# Designing a minibinder against a Bacteroides DUF1573 domain-containing protein

Target sequence: MISENLIDLGEFFLTIPQHCTFTLKNVGDDLLVIDDVITSCGCTSVVYSREPVQPGKSLDLAVTYKADHPEHFNKTITVYCNVPDSPLQLKITGDAQ

Starting minibinder: QNQKETEIEREIIEIEIEGVIITITLTAVEIEGLNRNGKPMRLIIYQASMTFRPKNGSATLRKLLRLQKRLQKRMKKKLKKFIKKFQQ

Co-folded model of the target and the binder:
């Protein structure tokens, strides 16, 4: 019970975009290659580099979430890449007010 | 051959500023296994989150906005220090 690739943004107001980062570090011997990053809605955007990640280097997935209406939300960021268990499922949660 | 996800570290930092409790959570999760070409692959996913909870009521939007902006840089610095613990 360990797959906790989840960021809880807590309670926040609709007028405030939320920013968070998932940092993926390649600690193996092969290149880390990102094929695509898919979000579950337009309220979530991710900025990232498609450049292959050398061993010892890191990739930041810079996430911005902006709610359109009050809601308690769970959104998924799906990362297609050449790692075990691809695609990776990264999640953000929160309570937009 | 089984792949493995293991949480290798978690830090929780709780602070109170102006009647708002702020919780910063830092995690590191290691993934080990074979990539799609059958070669060994290891990946660490680092993440940081920051939540705001007014202690005994509501906080104004202006206060929460100011605290969020002020503490975002602090959270990034803590994340960088957290990551450096695993580079040695």

All structures and binding outcomes here were computed, not measured.

## The binder's third strand and its surroundings

The first design combined I45H and S49V. Binder Ile45 had packed against target Leu24, while Ser49 grazed target Ile7 and Asp8. Introducing the pair sharply decreased predicted affinity relative to the starting design, which remained the baseline. No reliable pose emerged, perhaps because polar histidine suited the hydrophobic site poorly.

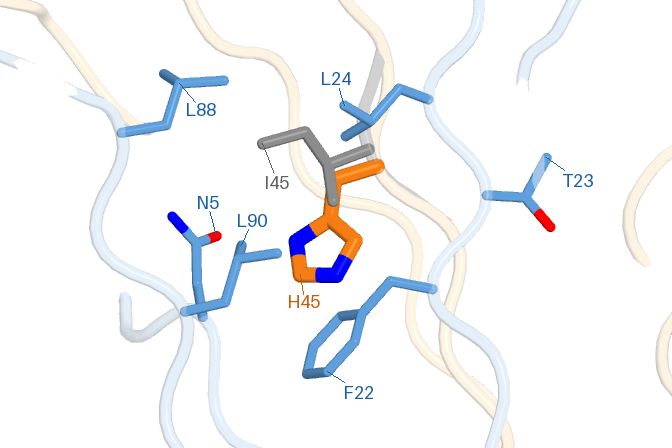
I45H near target Phe22, Leu24 and Leu90, with the old side chain gray, the new one orange and target residues blue. These views use one predicted model apiece and draw its polar contacts as dashes; a bond that most other predictions lack is treated as absent in the text.

Next came G33W and L43G. Binder Gly33 had brushed target Pro84, and Leu43 had rested on target Leu24 and Val83. The result was a decline in predicted binding, with no dependable pose. Glycine may have left a cavity, or tryptophan may have crowded its neighbors.

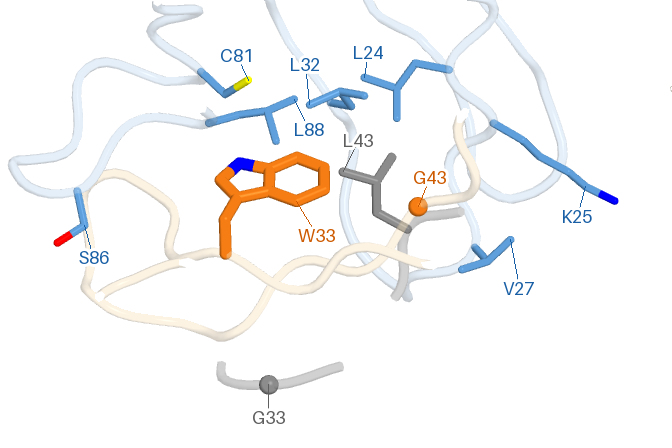
L43G and G33W near target Leu24, Val27, Leu32 and Leu88.

I44R was paired with Q87I. Binder Ile44 had formed a backbone hydrogen bond with target Lys25 and packed on Val27; Gln87 only skimmed that lysine. The model rated this a setback. Those contacts persisted, and binder Val29 gained target Asn5, so contacts did not explain the loss. Arginine beside a lysine may have added repulsion.

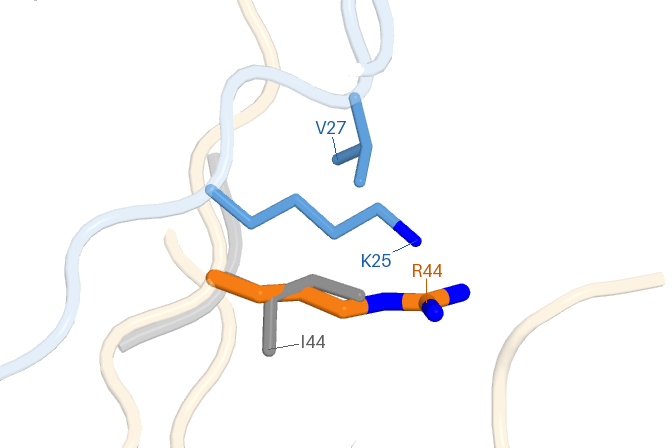
I44R beside target Lys25 and Val27.

Q3S and Q68M altered outlying positions. Binder Gln3 had hydrogen-bonded to and packed against target Asp85, while Gln68 lay loosely along target Ile16 to Gln18. Predicted affinity stayed near the baseline. Serine lost the packing but still hydrogen-bonded to Asp85, which may have sufficed; methionine merely brushed Ile16.

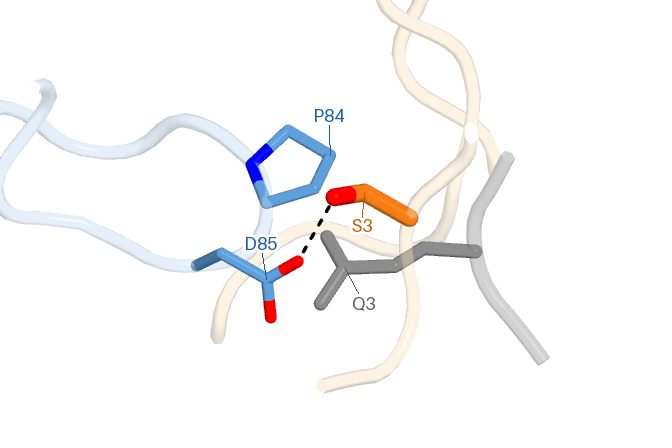
Q3S beside target Pro84 and Asp85.

R42Y came with Q87M. Binder Arg42 had paired its backbone with target Val27 and Gly28 and packed on Val27, while Gln87 grazed target Lys25. Following these mutations, predicted binding was reduced. The contacts were unchanged and offered no explanation.

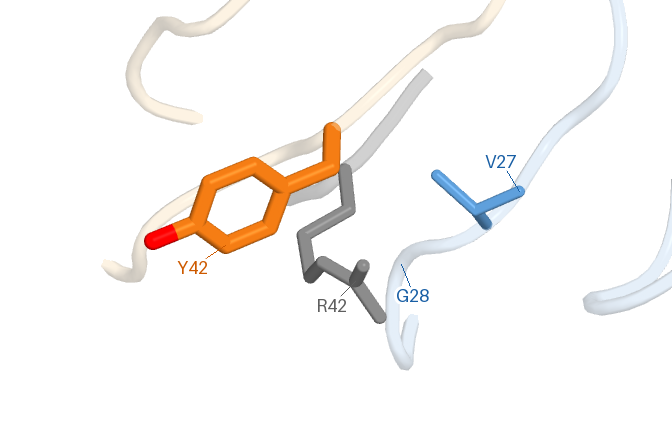
R42Y beside target Val27 and Gly28.

Y46N and F86T replaced two aromatic residues. Binder Tyr46 had made a backbone hydrogen bond with target Thr23 and lain across Thr23 and Lys25, which Phe86 also lightly touched. Introducing them decreased predicted affinity and left the pose uncertain. The smaller, polar replacements probably covered the nonpolar parts of these target side chains less well.

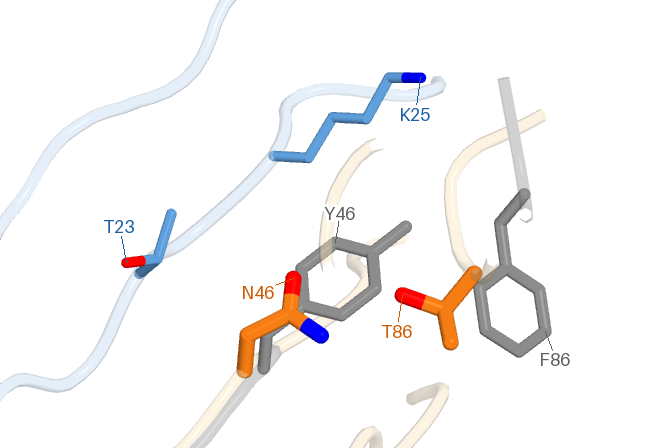
Y46N and F86T near target Thr23 and Lys25.

Another design carried R36M and L43E. Binder Arg36 had formed a salt bridge with target Asp35 and packed on Asn82; Leu43 sat against target Leu24 and Val83. What followed was a steep decline in predicted binding, without a trustworthy pose. Removing the salt bridge and placing a charge among hydrophobic residues could each have contributed.

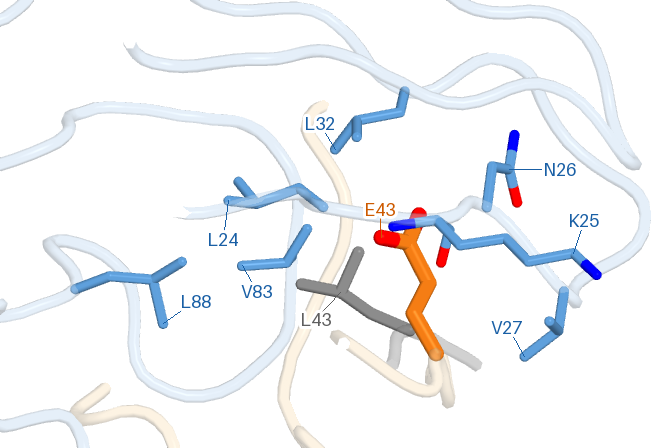
L43E, laid onto the baseline's pose, near target Leu24, Leu32 and Val83.

Q47L and S49E lay farther along the strand. Binder Gln47 had hydrogen-bonded to the backbone of target Glu4 and Leu6 and packed on Asn5, Ile7 and Phe22, while Ser49 skimmed target Ile7 and Asp8. The pair was likely a setback. Leucine kept only Ile7 and Phe22, and glutamate packed on Asp8 and hydrogen-bonded to its backbone. Leucine's branched shape may have fitted poorly, or the neighboring acids may have repelled each other.

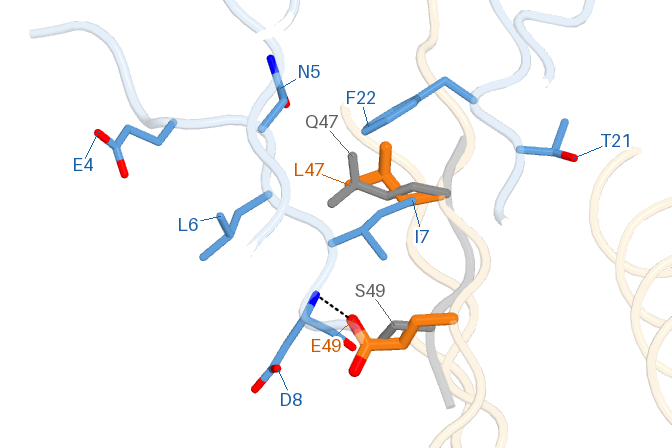
Q47L and S49E near target Asn5, Ile7, Asp8 and Phe22.

G33Y accompanied I44V. Binder Gly33 had grazed target Pro84, and Ile44 had paired with target Lys25 and packed on Val27. Against the baseline, predicted affinity fell sharply, and no credible pose remained. Valine was a modest change, so suspicion fell on the second bulky ring tried at position 33, though neither ring was tested alone.

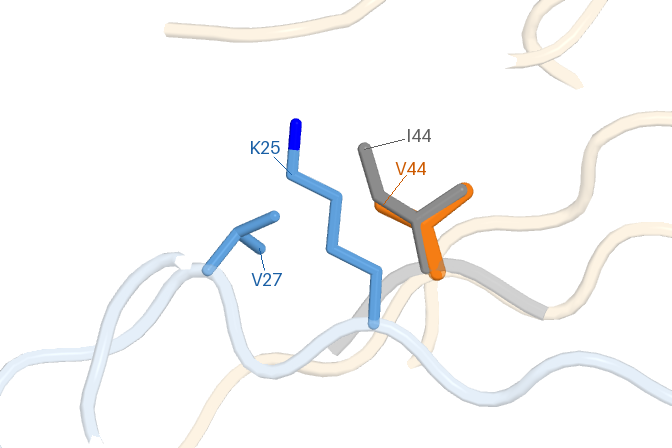
I44V beside target Lys25 and Val27.

P40I was combined with I45V. Binder Pro40 had no consistent target contact, whereas Ile45 rested on target Leu24. Following the mutations, predicted binding was essentially unaltered. Ile40 made no lasting contact either, and valine still packed on Leu24. Alongside the histidine design, this suggested that position 45 needed hydrophobicity more than an exact size.

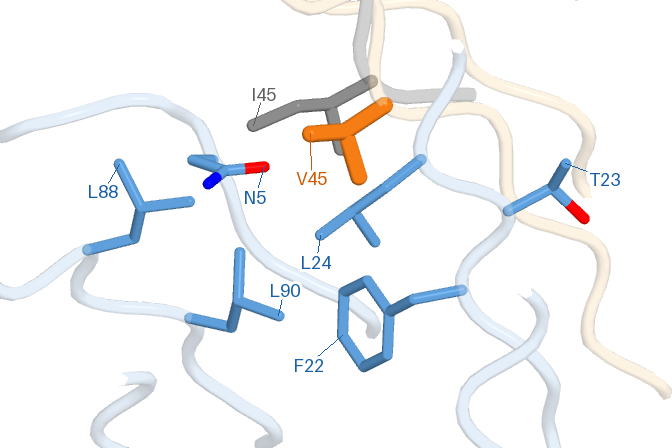
I45V near target Phe22, Leu24 and Leu90.

## The helix and the interface margins

L34Y and L64F enlarged two side chains. Binder Leu34 had brushed target Pro84, and Leu64 had packed on target Phe13. Introducing them left predicted affinity about the same. Tyrosine only grazed Val83 and Pro84, phenylalanine kept Phe13, and binder Glu5 gained a hydrogen bond to target Asn5. Both sites apparently had room for a ring without rewarding it.

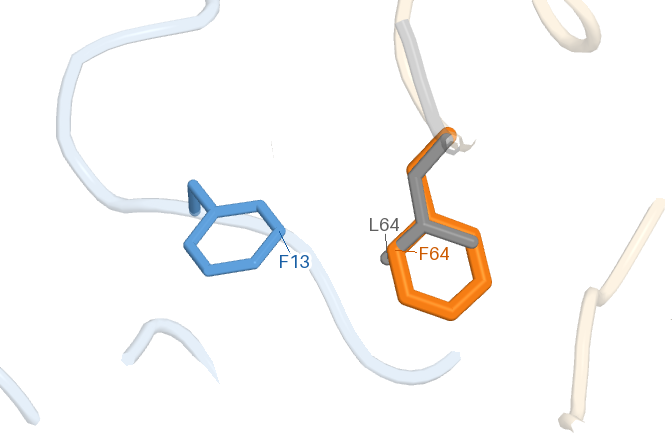
L64F beside target Phe13.

S49D and L64K added charges where binder Ser49 had skimmed target Ile7 and Asp8 and Leu64 had met target Phe13. There was no clear shift in predicted binding. Aspartate brushed target Cys20, while lysine packed on Ile16 and hydrogen-bonded to Gln97. Binder Ile45 gained target Leu90, but Gln47 lost target Asn5, Leu6 and Ile7, so gains and losses may have cancelled.

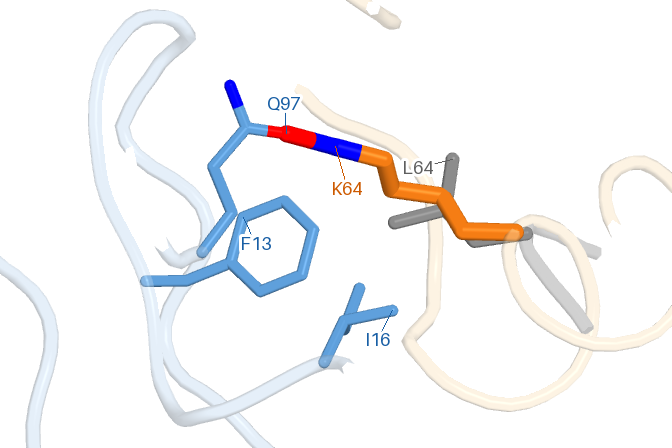
L64K near target Phe13, Ile16 and Gln97, with the old binder laid onto the new pose.

E5Y came with K39M. Binder Glu5 had lightly touched target Ile2, Ser3 and Asn5, and Lys39 had grazed target Asp30. The computed outcome was a wash. Tyrosine packed on target Ser3, Asn5 and Leu88, methionine on Asp30, and binder Ile31 reached target Leu88. Extra packing at these margins evidently brought no net benefit.

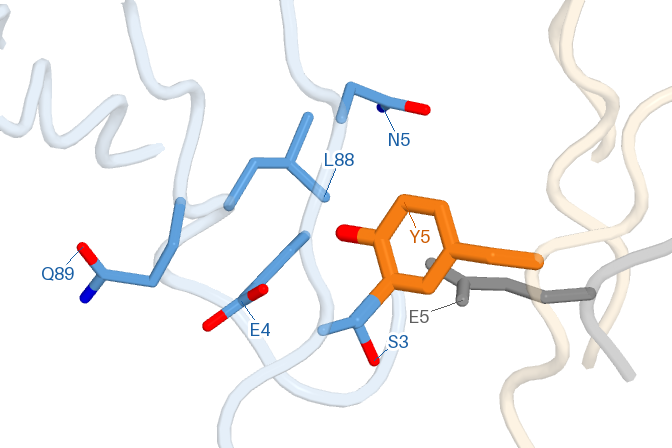
E5Y near target Ser3, Asn5 and Leu88.

T6K and T51I replaced two threonines. Binder Thr6 had brushed target Ile2, and Thr51 had packed on target Leu9. Predicted affinity held near the baseline. Lysine found no stable partner, while isoleucine traded Leu9 for Asp8 and Gly10, apparently an even exchange.

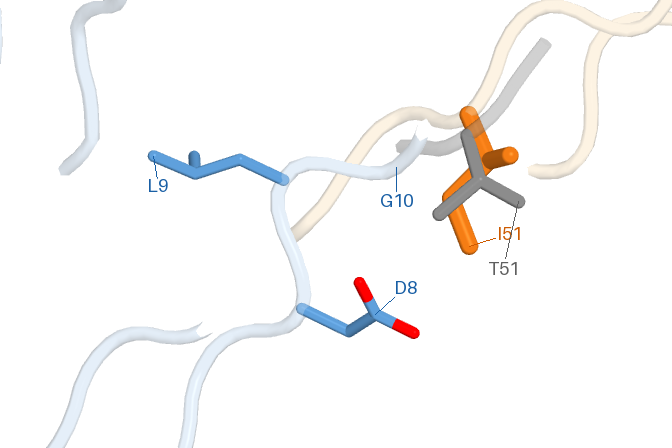
T51I beside target Asp8, Leu9 and Gly10.

K4V was paired with L61E. Binder Lys4 had no persistent target contact, and Leu61 had packed on target Ile16. Following these mutations, predicted binding was enhanced, and this design became the baseline. Glutamate kept Ile16 and added a hydrogen bond to target Thr15, plausibly because its methylenes could pack while its carboxylate reached the polar neighbor. Val4 made no steady contact but might have helped by stabilizing its strand.

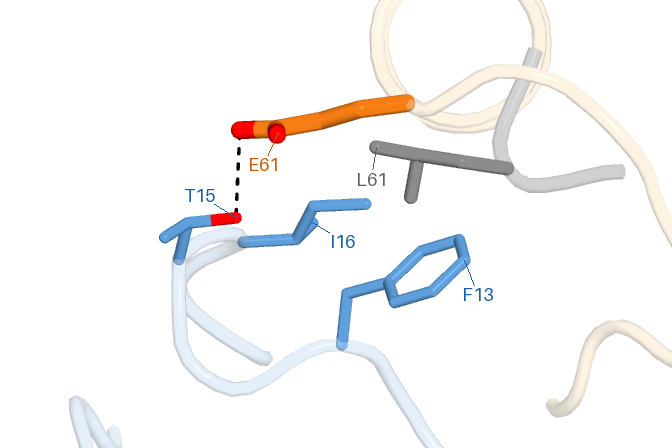
L61E near target Phe13, Thr15 and Ile16.

## The middle of the third strand

Y46F and Q47S were added to that baseline. Binder Tyr46 had paired with target Thr23 and packed on Thr23 and Lys25; Gln47 had packed on target Asn5, Ile7 and Phe22 and hydrogen-bonded to the Leu6 backbone. Introducing the pair increased predicted affinity, and both were kept. Phenylalanine preserved tyrosine's contacts, suggesting the hydroxyl was dispensable. Serine retained only Ile7 and Phe22, as leucine had, so its smaller size may have let the chains settle together. Elsewhere, binder Gln3, Ile45 and Glu61 gained packing on target Asp85, Leu90 and Phe13, respectively.

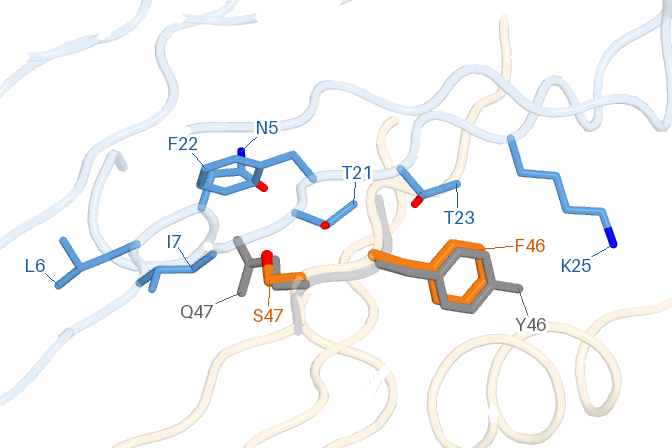
Q47S and Y46F near target Ile7, Phe22, Thr23 and Lys25.

## The assembled interface

This design was the best overall, carrying K4V, L61E, Y46F and Q47S. Its modelled interface was confident, and its predicted binding far exceeded that of the start.

Final sequence: QNQVETEIEREIIEIEIEGVIITITLTAVEIEGLNRNGKPMRLIIFSASMTFRPKNGSATERKLLRLQKRLQKRMKKKLKKFIKKFQQ

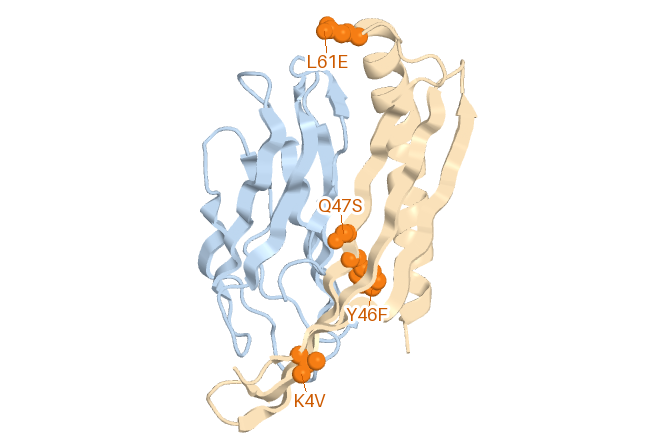
The whole final complex, with the target pale blue, the binder pale orange and side chains that differ from the start as orange spheres.

The predictions favored a binder strand whose residues 42, 44, 46 and 48 paired backbone to backbone with target Gly28, Val27, Lys25, Thr23 and Thr21. They favored Arg42 and Ile44 over target Val27, hydrophobic residues at 43 and 45 against the patch around target Leu24, an aromatic ring at 46 and a small side chain at 47. At the margins, they favored glutamate at 61 beside target Thr15 and a hydrogen-bonding residue at 3 beside target Asp85, while position 64 was permissive.

They disfavored designs with bulky rings at 33, glycine or charge at 43, histidine at 45, or no aromatics near target Lys25. Because every mutation arrived with a partner, these preferences remained inferences.